# An antibody Fv against a Sphaerotilaceae BLUF domain protein

An arginine on one helix of the target, a BLUF domain protein from Sphaerotilaceae, meets loops from both chains of the starting antibody Fv. Beside it lies a hydrophobic pocket with a charged border.

Target: MLVRLVYASRARRDLSPHDLQDIVRRSREHNTVEGITGLLCHTDGVFIQVLEGSREAVNVRYKRIVADERHDQCTLIAYEEIGERRFAGWSMGQVNLHRLNPALLLKYGETQKLDPFRMTGRALTTLFEELVTAGAIECH

Starting design: VH: QVQLQQPGAELVKPGASVRLSCKASGYNFIGHRIYWVRQRPGQGLQSIGGIFPFDGYANFNERFKTKATLTVDKSSSIAYLQLNSLTSEDSAVYYCTREDHGWFNSYLPYWGQGTLVTVSA VL: DIQMTQTTSSLSASLGDRVTISCRASQDDEYSLNWYQQKPDGTVKLLIYYAKKLFSGVSSRFSGSGSGTDYSLTIKNLEQEDIATYFCQQSFLSKKTFGGGTKLEIK

Predicted complex (target, then binder):
């Protein structure tokens, strides 16, 4: 049984570029072993993550993420059973927000600012699919 | 029953190299980082670095980047710490330990018994 | 790098006492703090993780508290088997830093 989980959270402190690279690497390590795929986006102290995998693996991973006190406002935006993965190419792909077109943000959101707490999981998933198509995913 | 088994002692000469082993059992070896920690006589614990067994990616504390090399043998579930160009300052107990973590935070719940390395002419 | 200071290097107490061991981080970085026990034979065990969480199988006589730069480990009803050195450790992603340790002895 495959599921897709979308959540957002706030980092408690500003993160250096090195810290972000370490987060992505550690996420890939866990995801690879557990058969989880997905995307990570970080903007203005807010994390947005899409996780796809087995129900058990994704549920266990999400519980560990929520239990970490180094971020706040952890919000489950969407959780759904799926027939196929949308982001199977990455154990954890990092979204490059320098490629964002403000018109694309208005297509799915209330403003030209990416605010996952005011978006549906469907809107976020579709936005990320468009970013994948536009080549906005960093592999490192 | 997570276990990390280390040999009790190693006696080595100055200028030589030594490779310390850490045999893991009771869990999925490739899925968890193994960290190495040094303790000199009468002193505290110092992190050396860690390795993720699945792909062999290693990170190091800056002071150990040229002294230490980390490797694994996935088929045997053994992690290795190699120490080069040994001096008396490298005489210490060397622990392996398995990391667990959430999102940002981590902790080291399982430790080997440590290997006492003695560098002596 | 963050420095972790355990100002008290050695502490003596009586059986049944309540003792508190302190740890100070050099910066208020909100890094998670963990506590380890090292017995005289060298055996190291995790006691407390993420400042306050008791690790599985650890006696409820142990508790952790603190935030920011100041943390403490409390041991209630001190027992003979609590003779050990106690280390705090800050961990954030791949960065790990230990305090100097506090040796606990029974009078």

Structures and changes in binding are all predictions, with nothing measured. Binder residues carry HC (heavy chain) or LC (light chain), numbered sequentially along each chain; unmarked residues are the target's. Each variant is compared with the working design, the best so far.

## CDR-H3 and the surrounding loops

The first variant pairs HC p.Gly102Pro, in CDR-H3, with LC p.Ser32Arg, in CDR-L1. The glycine grazes Arg64 and Asp68, and the serine rests against Arg70. Predicted binding is weaker. LC Arg32 forms a salt bridge with Glu69 but approaches the like-charged Arg12, while HC Trp103 loses its backbone hydrogen bond to Asp68. Proline may distort the loop.

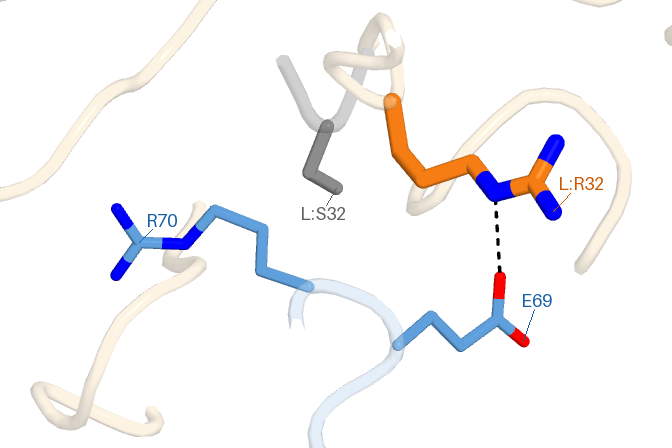
LC p.Ser32Arg beside Glu69 and Arg70, with the old side chain gray, the new one orange and target residues blue. Each close-up shows one of several predicted models, with close polar atoms joined by dashes; a bond that most other predictions lack is treated as absent in the text.

HC p.Asp55Gly and HC p.Tyr57Phe alter CDR-H2 residues that respectively pair with and lie against Arg25, while LC p.Ser94Phe replaces a CDR-L3 hydrogen-bond partner of Asp22. Predicted affinity falls sharply. No reliable pose emerges, so the lost salt bridge is only one possible cause.

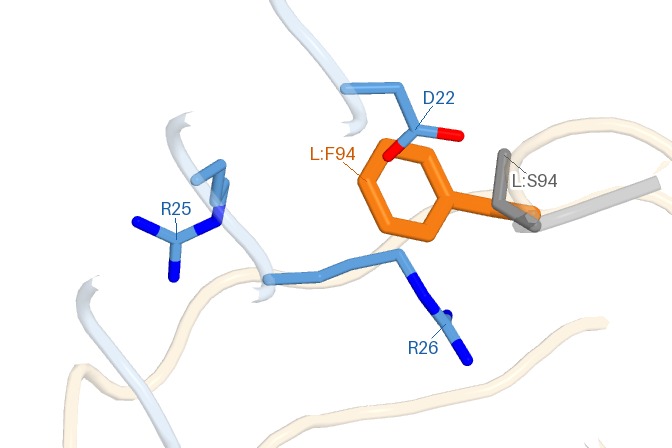
LC p.Ser94Phe laid onto the earlier design's pose, near Asp22, Arg25 and Arg26.

HC p.Gly102Arg and LC p.Ser94Gly revisit the glycine near Arg64 and the serine bonded to Asp22. Computed binding goes far down, and the placement is uncertain. Arginine may be too bulky here, or repelled by Arg64.

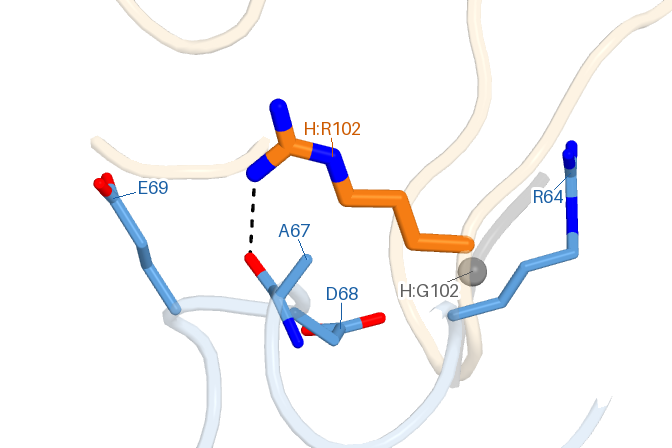
HC p.Gly102Arg with Arg64, Ala67, Asp68 and Glu69.

HC p.Gly102Arg recurs with HC p.Phe54Ile, whose original ring touches Thr32, and HC p.Ser106Asp, whose serine skims Arg26. The modelled interface deteriorates severely, again without a dependable pose. Suspicion falls on the shared arginine, although it is never tested alone.

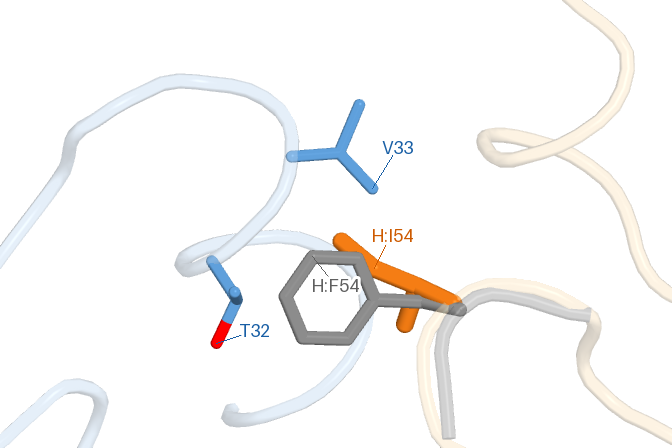
HC p.Phe54Ile beside Thr32 and Val33.

## The outer rim

HC p.Ile30Pro, HC p.Ser106Gln and LC p.Asp29Asn change residues only lightly engaged, respectively, with Val33, with Arg26, and with Arg13 and Arg70. Predicted affinity falls. HC Gln106 settles against Arg26, but HC Phe104 leaves Leu15, perhaps a poor exchange for a buried hydrophobic contact.

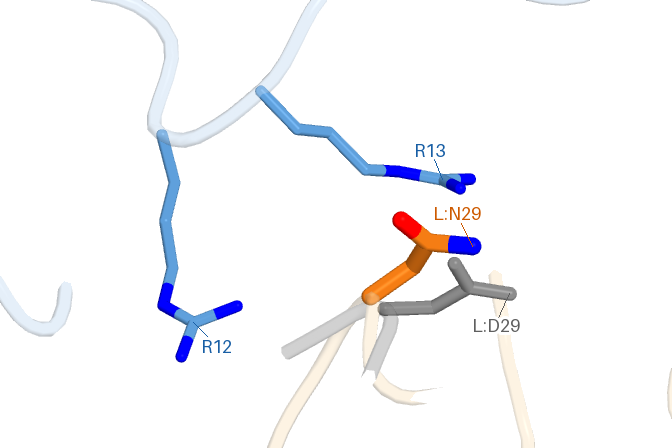
LC p.Asp29Asn near Arg12 and Arg13.

HC p.Phe54Gln alone replaces the ring lying on Thr32. Computed binding is essentially unchanged. Glutamine makes the same contact, suggesting that this edge needs no aromatic group. The starting sequence remains the working design.

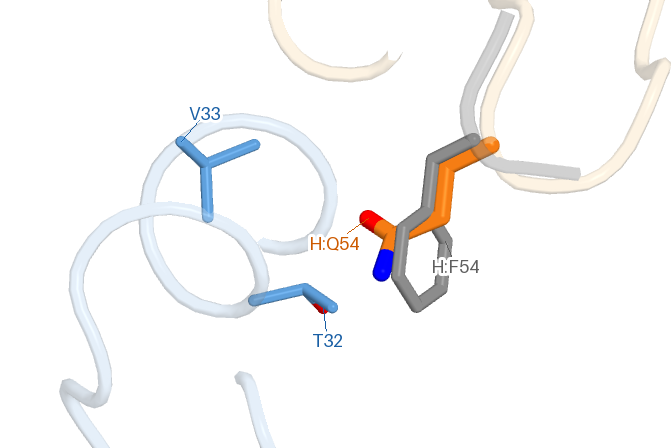
HC p.Phe54Gln with Thr32 and Val33.

## The pocket beside Asp68

HC Trp103 fills the pocket, touching Ile23, Leu40, Phe47, Gln49, Ile65, Asp68 and His71. HC p.Trp103Ile comes with HC p.Glu99Asp, at a salt bridge to Arg26, and LC p.Ser94Tyr, at the Asp22 hydrogen bonds. Predicted affinity holds about level, and the variant is set aside. HC Ile103 retains only Ile65 packing and the backbone bond to Asp68, while HC Asp99 preserves the bridge. LC Tyr94 spreads along the helix, hydrogen-bonding to Glu29 and the Arg26 backbone, which may offset the emptier pocket.

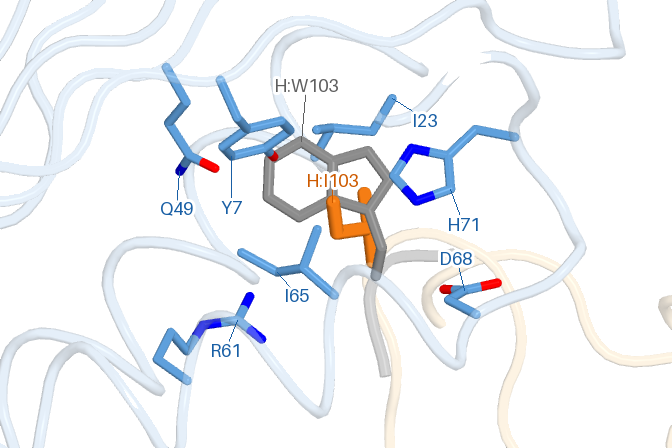
HC p.Trp103Ile among residues including Ile23, Ile65, Asp68 and His71.

The adjacent HC Phe104 nestles among Leu15, Ile23, Phe47, Asp68, Arg70 and His71. HC p.Phe104Trp is joined by LC p.Tyr31Ile and LC p.Ser91Asn, both at residues that brush Arg70. The modelled interface deteriorates. LC Ile31 reaches Glu69, but the tryptophan loses Leu15, Phe47 and His71, and HC Asn105 gives up its side-chain hydrogen bonds. The larger ring probably fits poorly.

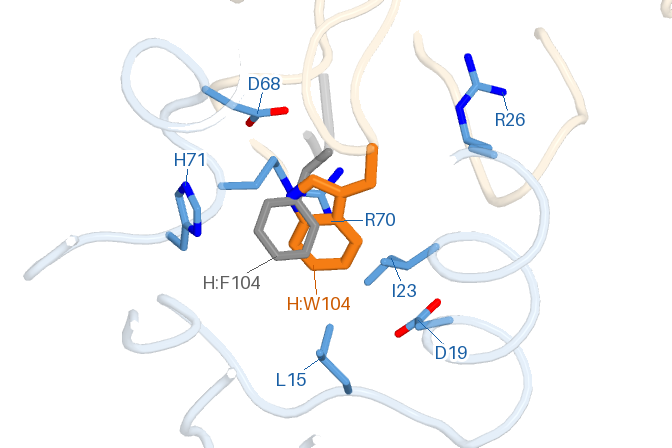
HC p.Phe104Trp with Leu15, Ile23, Asp68, Arg70 and His71.

HC p.Asn105Asp replaces an amide hydrogen-bonded to Asp68 and Arg70, and HC p.Ser106Ala trims the serine near Arg26. Computed binding goes down. Those hydrogen bonds vanish, and HC Asp105 sits near Asp68, where repulsion between carboxylates is a likely cost.

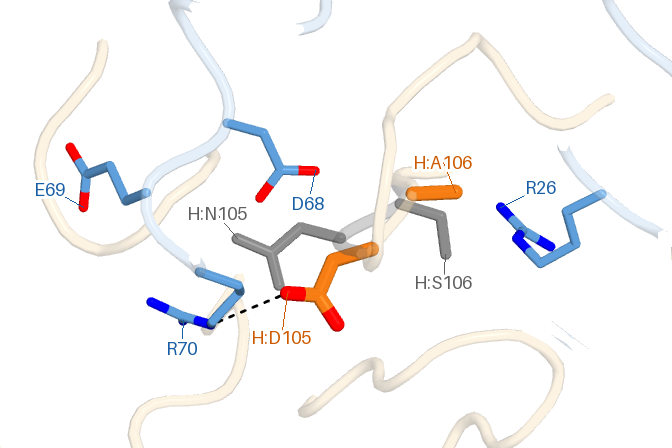
HC p.Asn105Asp and HC p.Ser106Ala with Arg26, Asp68, Glu69 and Arg70.

LC p.Ser91Pro changes a residue at the fringe of Arg70. Its companion, LC p.Leu93Tyr, replaces a leucine lodged against Asp19, Asp22, Ile23 and Arg26. Predicted binding is much weaker. With no trustworthy pose, a bent CDR-L3 backbone and a crowded helix face remain conjectures.

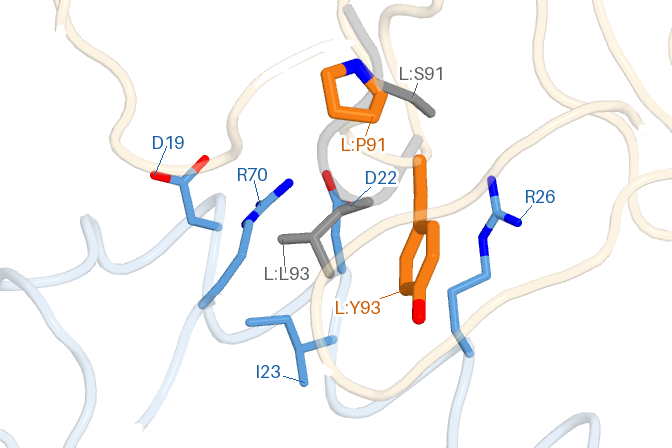
LC p.Leu93Tyr and LC p.Ser91Pro with Asp19, Asp22, Ile23, Arg26 and Arg70.

HC p.Trp103Leu and HC p.Asn105Ser change the pocket-filling ring and the amide that bonds to Asp68 and Arg70. Predicted affinity rises, and this becomes the working design. Leucine keeps Ile23, Phe47 and His71, and both new residues hydrogen-bond to Asp68. HC His101 leaves His30, but its backbone and that of HC Gly102 now bond to Arg61. The smaller pair may let the loop seat differently, though neither swap can be credited separately.

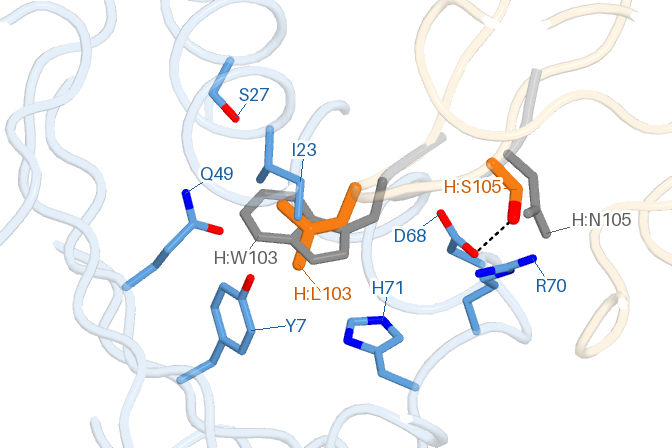
HC p.Trp103Leu and HC p.Asn105Ser with residues including Ile23, Asp68, Arg70 and His71.

## The charged border

HC p.Gly102Ser alters the glycine now bonded to Arg61, and LC p.Glu30Asp shortens an acid now resting on Arg13. Predicted binding is weaker. HC Ser102 hydrogen-bonds to Asp68, and LC Asp30 forms salt bridges with Arg12 and Arg70. However, the backbone bonds to Arg61 disappear and HC Leu103 leaves Phe47, so the loop may depend on glycine's flexibility.

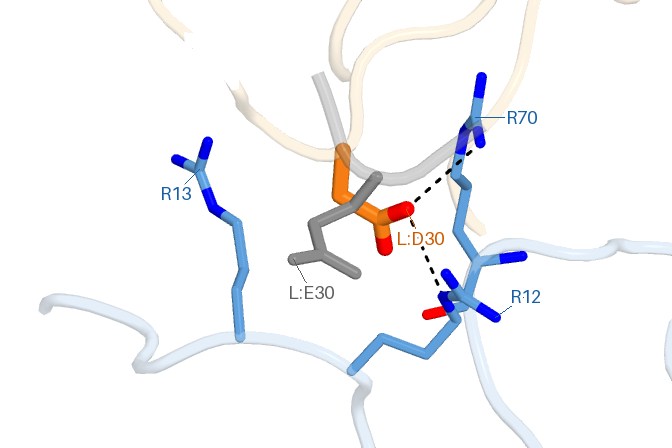
LC p.Glu30Asp with Arg12, Arg13 and Arg70.

HC p.His101Asp acts alone on a histidine that lies against Arg26 and bonds through its backbone to Arg61. The modelled interface improves, and the swap is carried forward. Aspartate makes a salt bridge with Arg26 and a hydrogen bond to His30. Complementary charge apparently outweighs HC Leu103's lost contacts with Phe47 and His71.

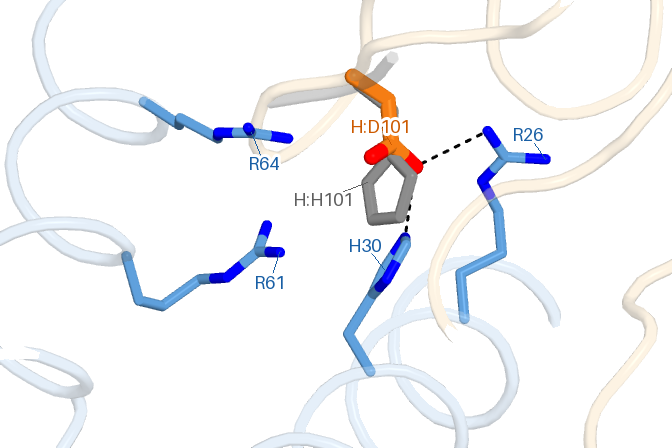
HC p.His101Asp among Arg26, His30, Arg61 and Arg64.

LC p.Lys95Arg changes a residue that scarcely reaches Asp19. Predicted affinity stays much the same, and lysine is retained. Arginine gains a salt bridge with Asp19, possibly cancelled by LC Leu93 slipping off Arg26.

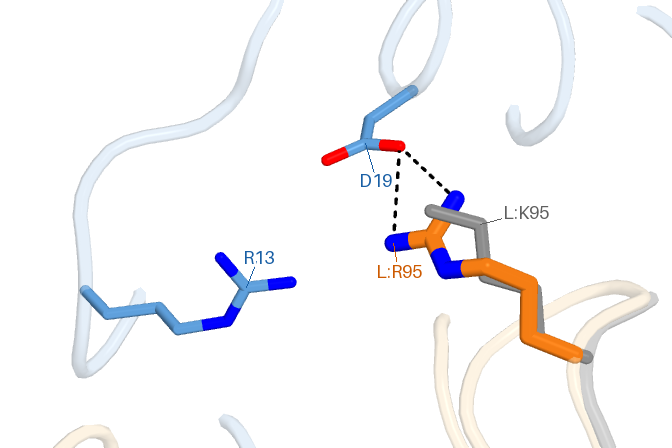
LC p.Lys95Arg near Arg13 and Asp19.

HC p.Leu103Asn replaces the leucine against Ile23, while LC p.Tyr31Phe removes the hydroxyl from a ring on Arg12 and Glu69. Computed binding drops steeply. LC Phe31 keeps those contacts and adds Arg70. The asparagine bonds to Tyr7 and touches Ile65 but abandons Ile23, making a polar amide in a largely hydrophobic pocket the likelier cause.

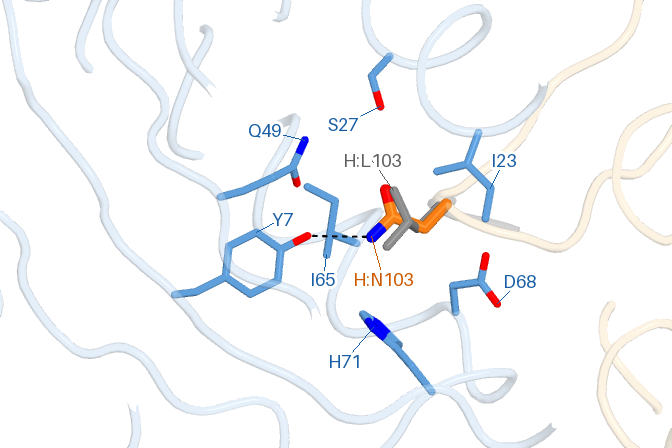
HC p.Leu103Asn with residues including Tyr7, Ile23, Ile65 and Asp68.

LC p.Asp29Val and LC p.Glu30Ser remove acids that respectively graze Arg70 and pair with Arg13. LC p.Ser94Asp changes a serine now only loosely near Asp22 and Arg26. Predicted binding is stronger, and all three swaps are kept. LC Val29 bonds to Arg70 through its backbone, and LC Ser30 leans on the same arginine. LC Asp94 bridges Arg25 and Arg26 despite nearby Asp22, while HC Asp101 gains a salt bridge to Arg61 and HC Leu103 regains Phe47. Better-placed negative charge is a plausible explanation, but the swaps are not separated.

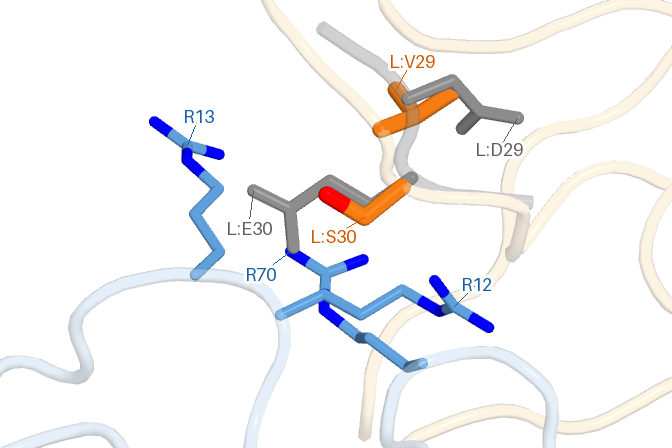
LC p.Glu30Ser and LC p.Asp29Val with Arg12, Arg13 and Arg70.

## The whole interface

The best design overall combines HC p.His101Asp, HC p.Trp103Leu, HC p.Asn105Ser, LC p.Asp29Val, LC p.Glu30Ser and LC p.Ser94Asp. Its interface is confidently modelled, and predicted binding is far stronger than at the start.

Final design: VH: QVQLQQPGAELVKPGASVRLSCKASGYNFIGHRIYWVRQRPGQGLQSIGGIFPFDGYANFNERFKTKATLTVDKSSSIAYLQLNSLTSEDSAVYYCTREDDGLFSSYLPYWGQGTLVTVSA VL: DIQMTQTTSSLSASLGDRVTISCRASQDVSYSLNWYQQKPDGTVKLLIYYAKKLFSGVSSRFSGSGSGTDYSLTIKNLEQEDIATYFCQQSFLDKKTFGGGTKLEIK

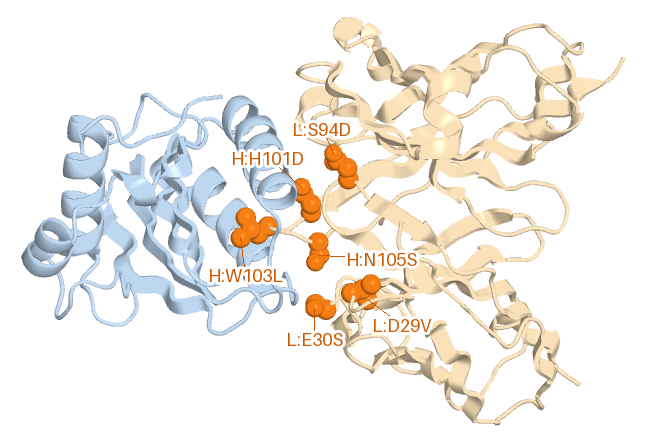
The whole final complex, target pale blue and binder pale orange, with side chains that differ from the start as orange spheres.

The predictions favor a hydrophobic anchor with acids placed beside it. HC Leu103 and HC Phe104 occupy the pocket at Ile23 and Phe47, and LC Leu93 covers the adjoining helix. Asp68 takes hydrogen bonds from the CDR-H3 backbone and the small, neutral HC Ser105. Arg26 suits carboxylates at HC 99, HC 101 and LC 94, with HC Asp101 the only gain shown in isolation. Around Arg70, neutral LC Val29 and LC Ser30 suffice, and HC 54 tolerates either phenylalanine or glutamine.

On evidence from combined swaps, the predictions discourage replacing HC Gly102, putting a polar residue at HC 103, enlarging HC Phe104 or LC Leu93, and facing Asp68 with an acid at HC 105. An added salt bridge appears to help only if the neighboring contacts do not give up as much in return.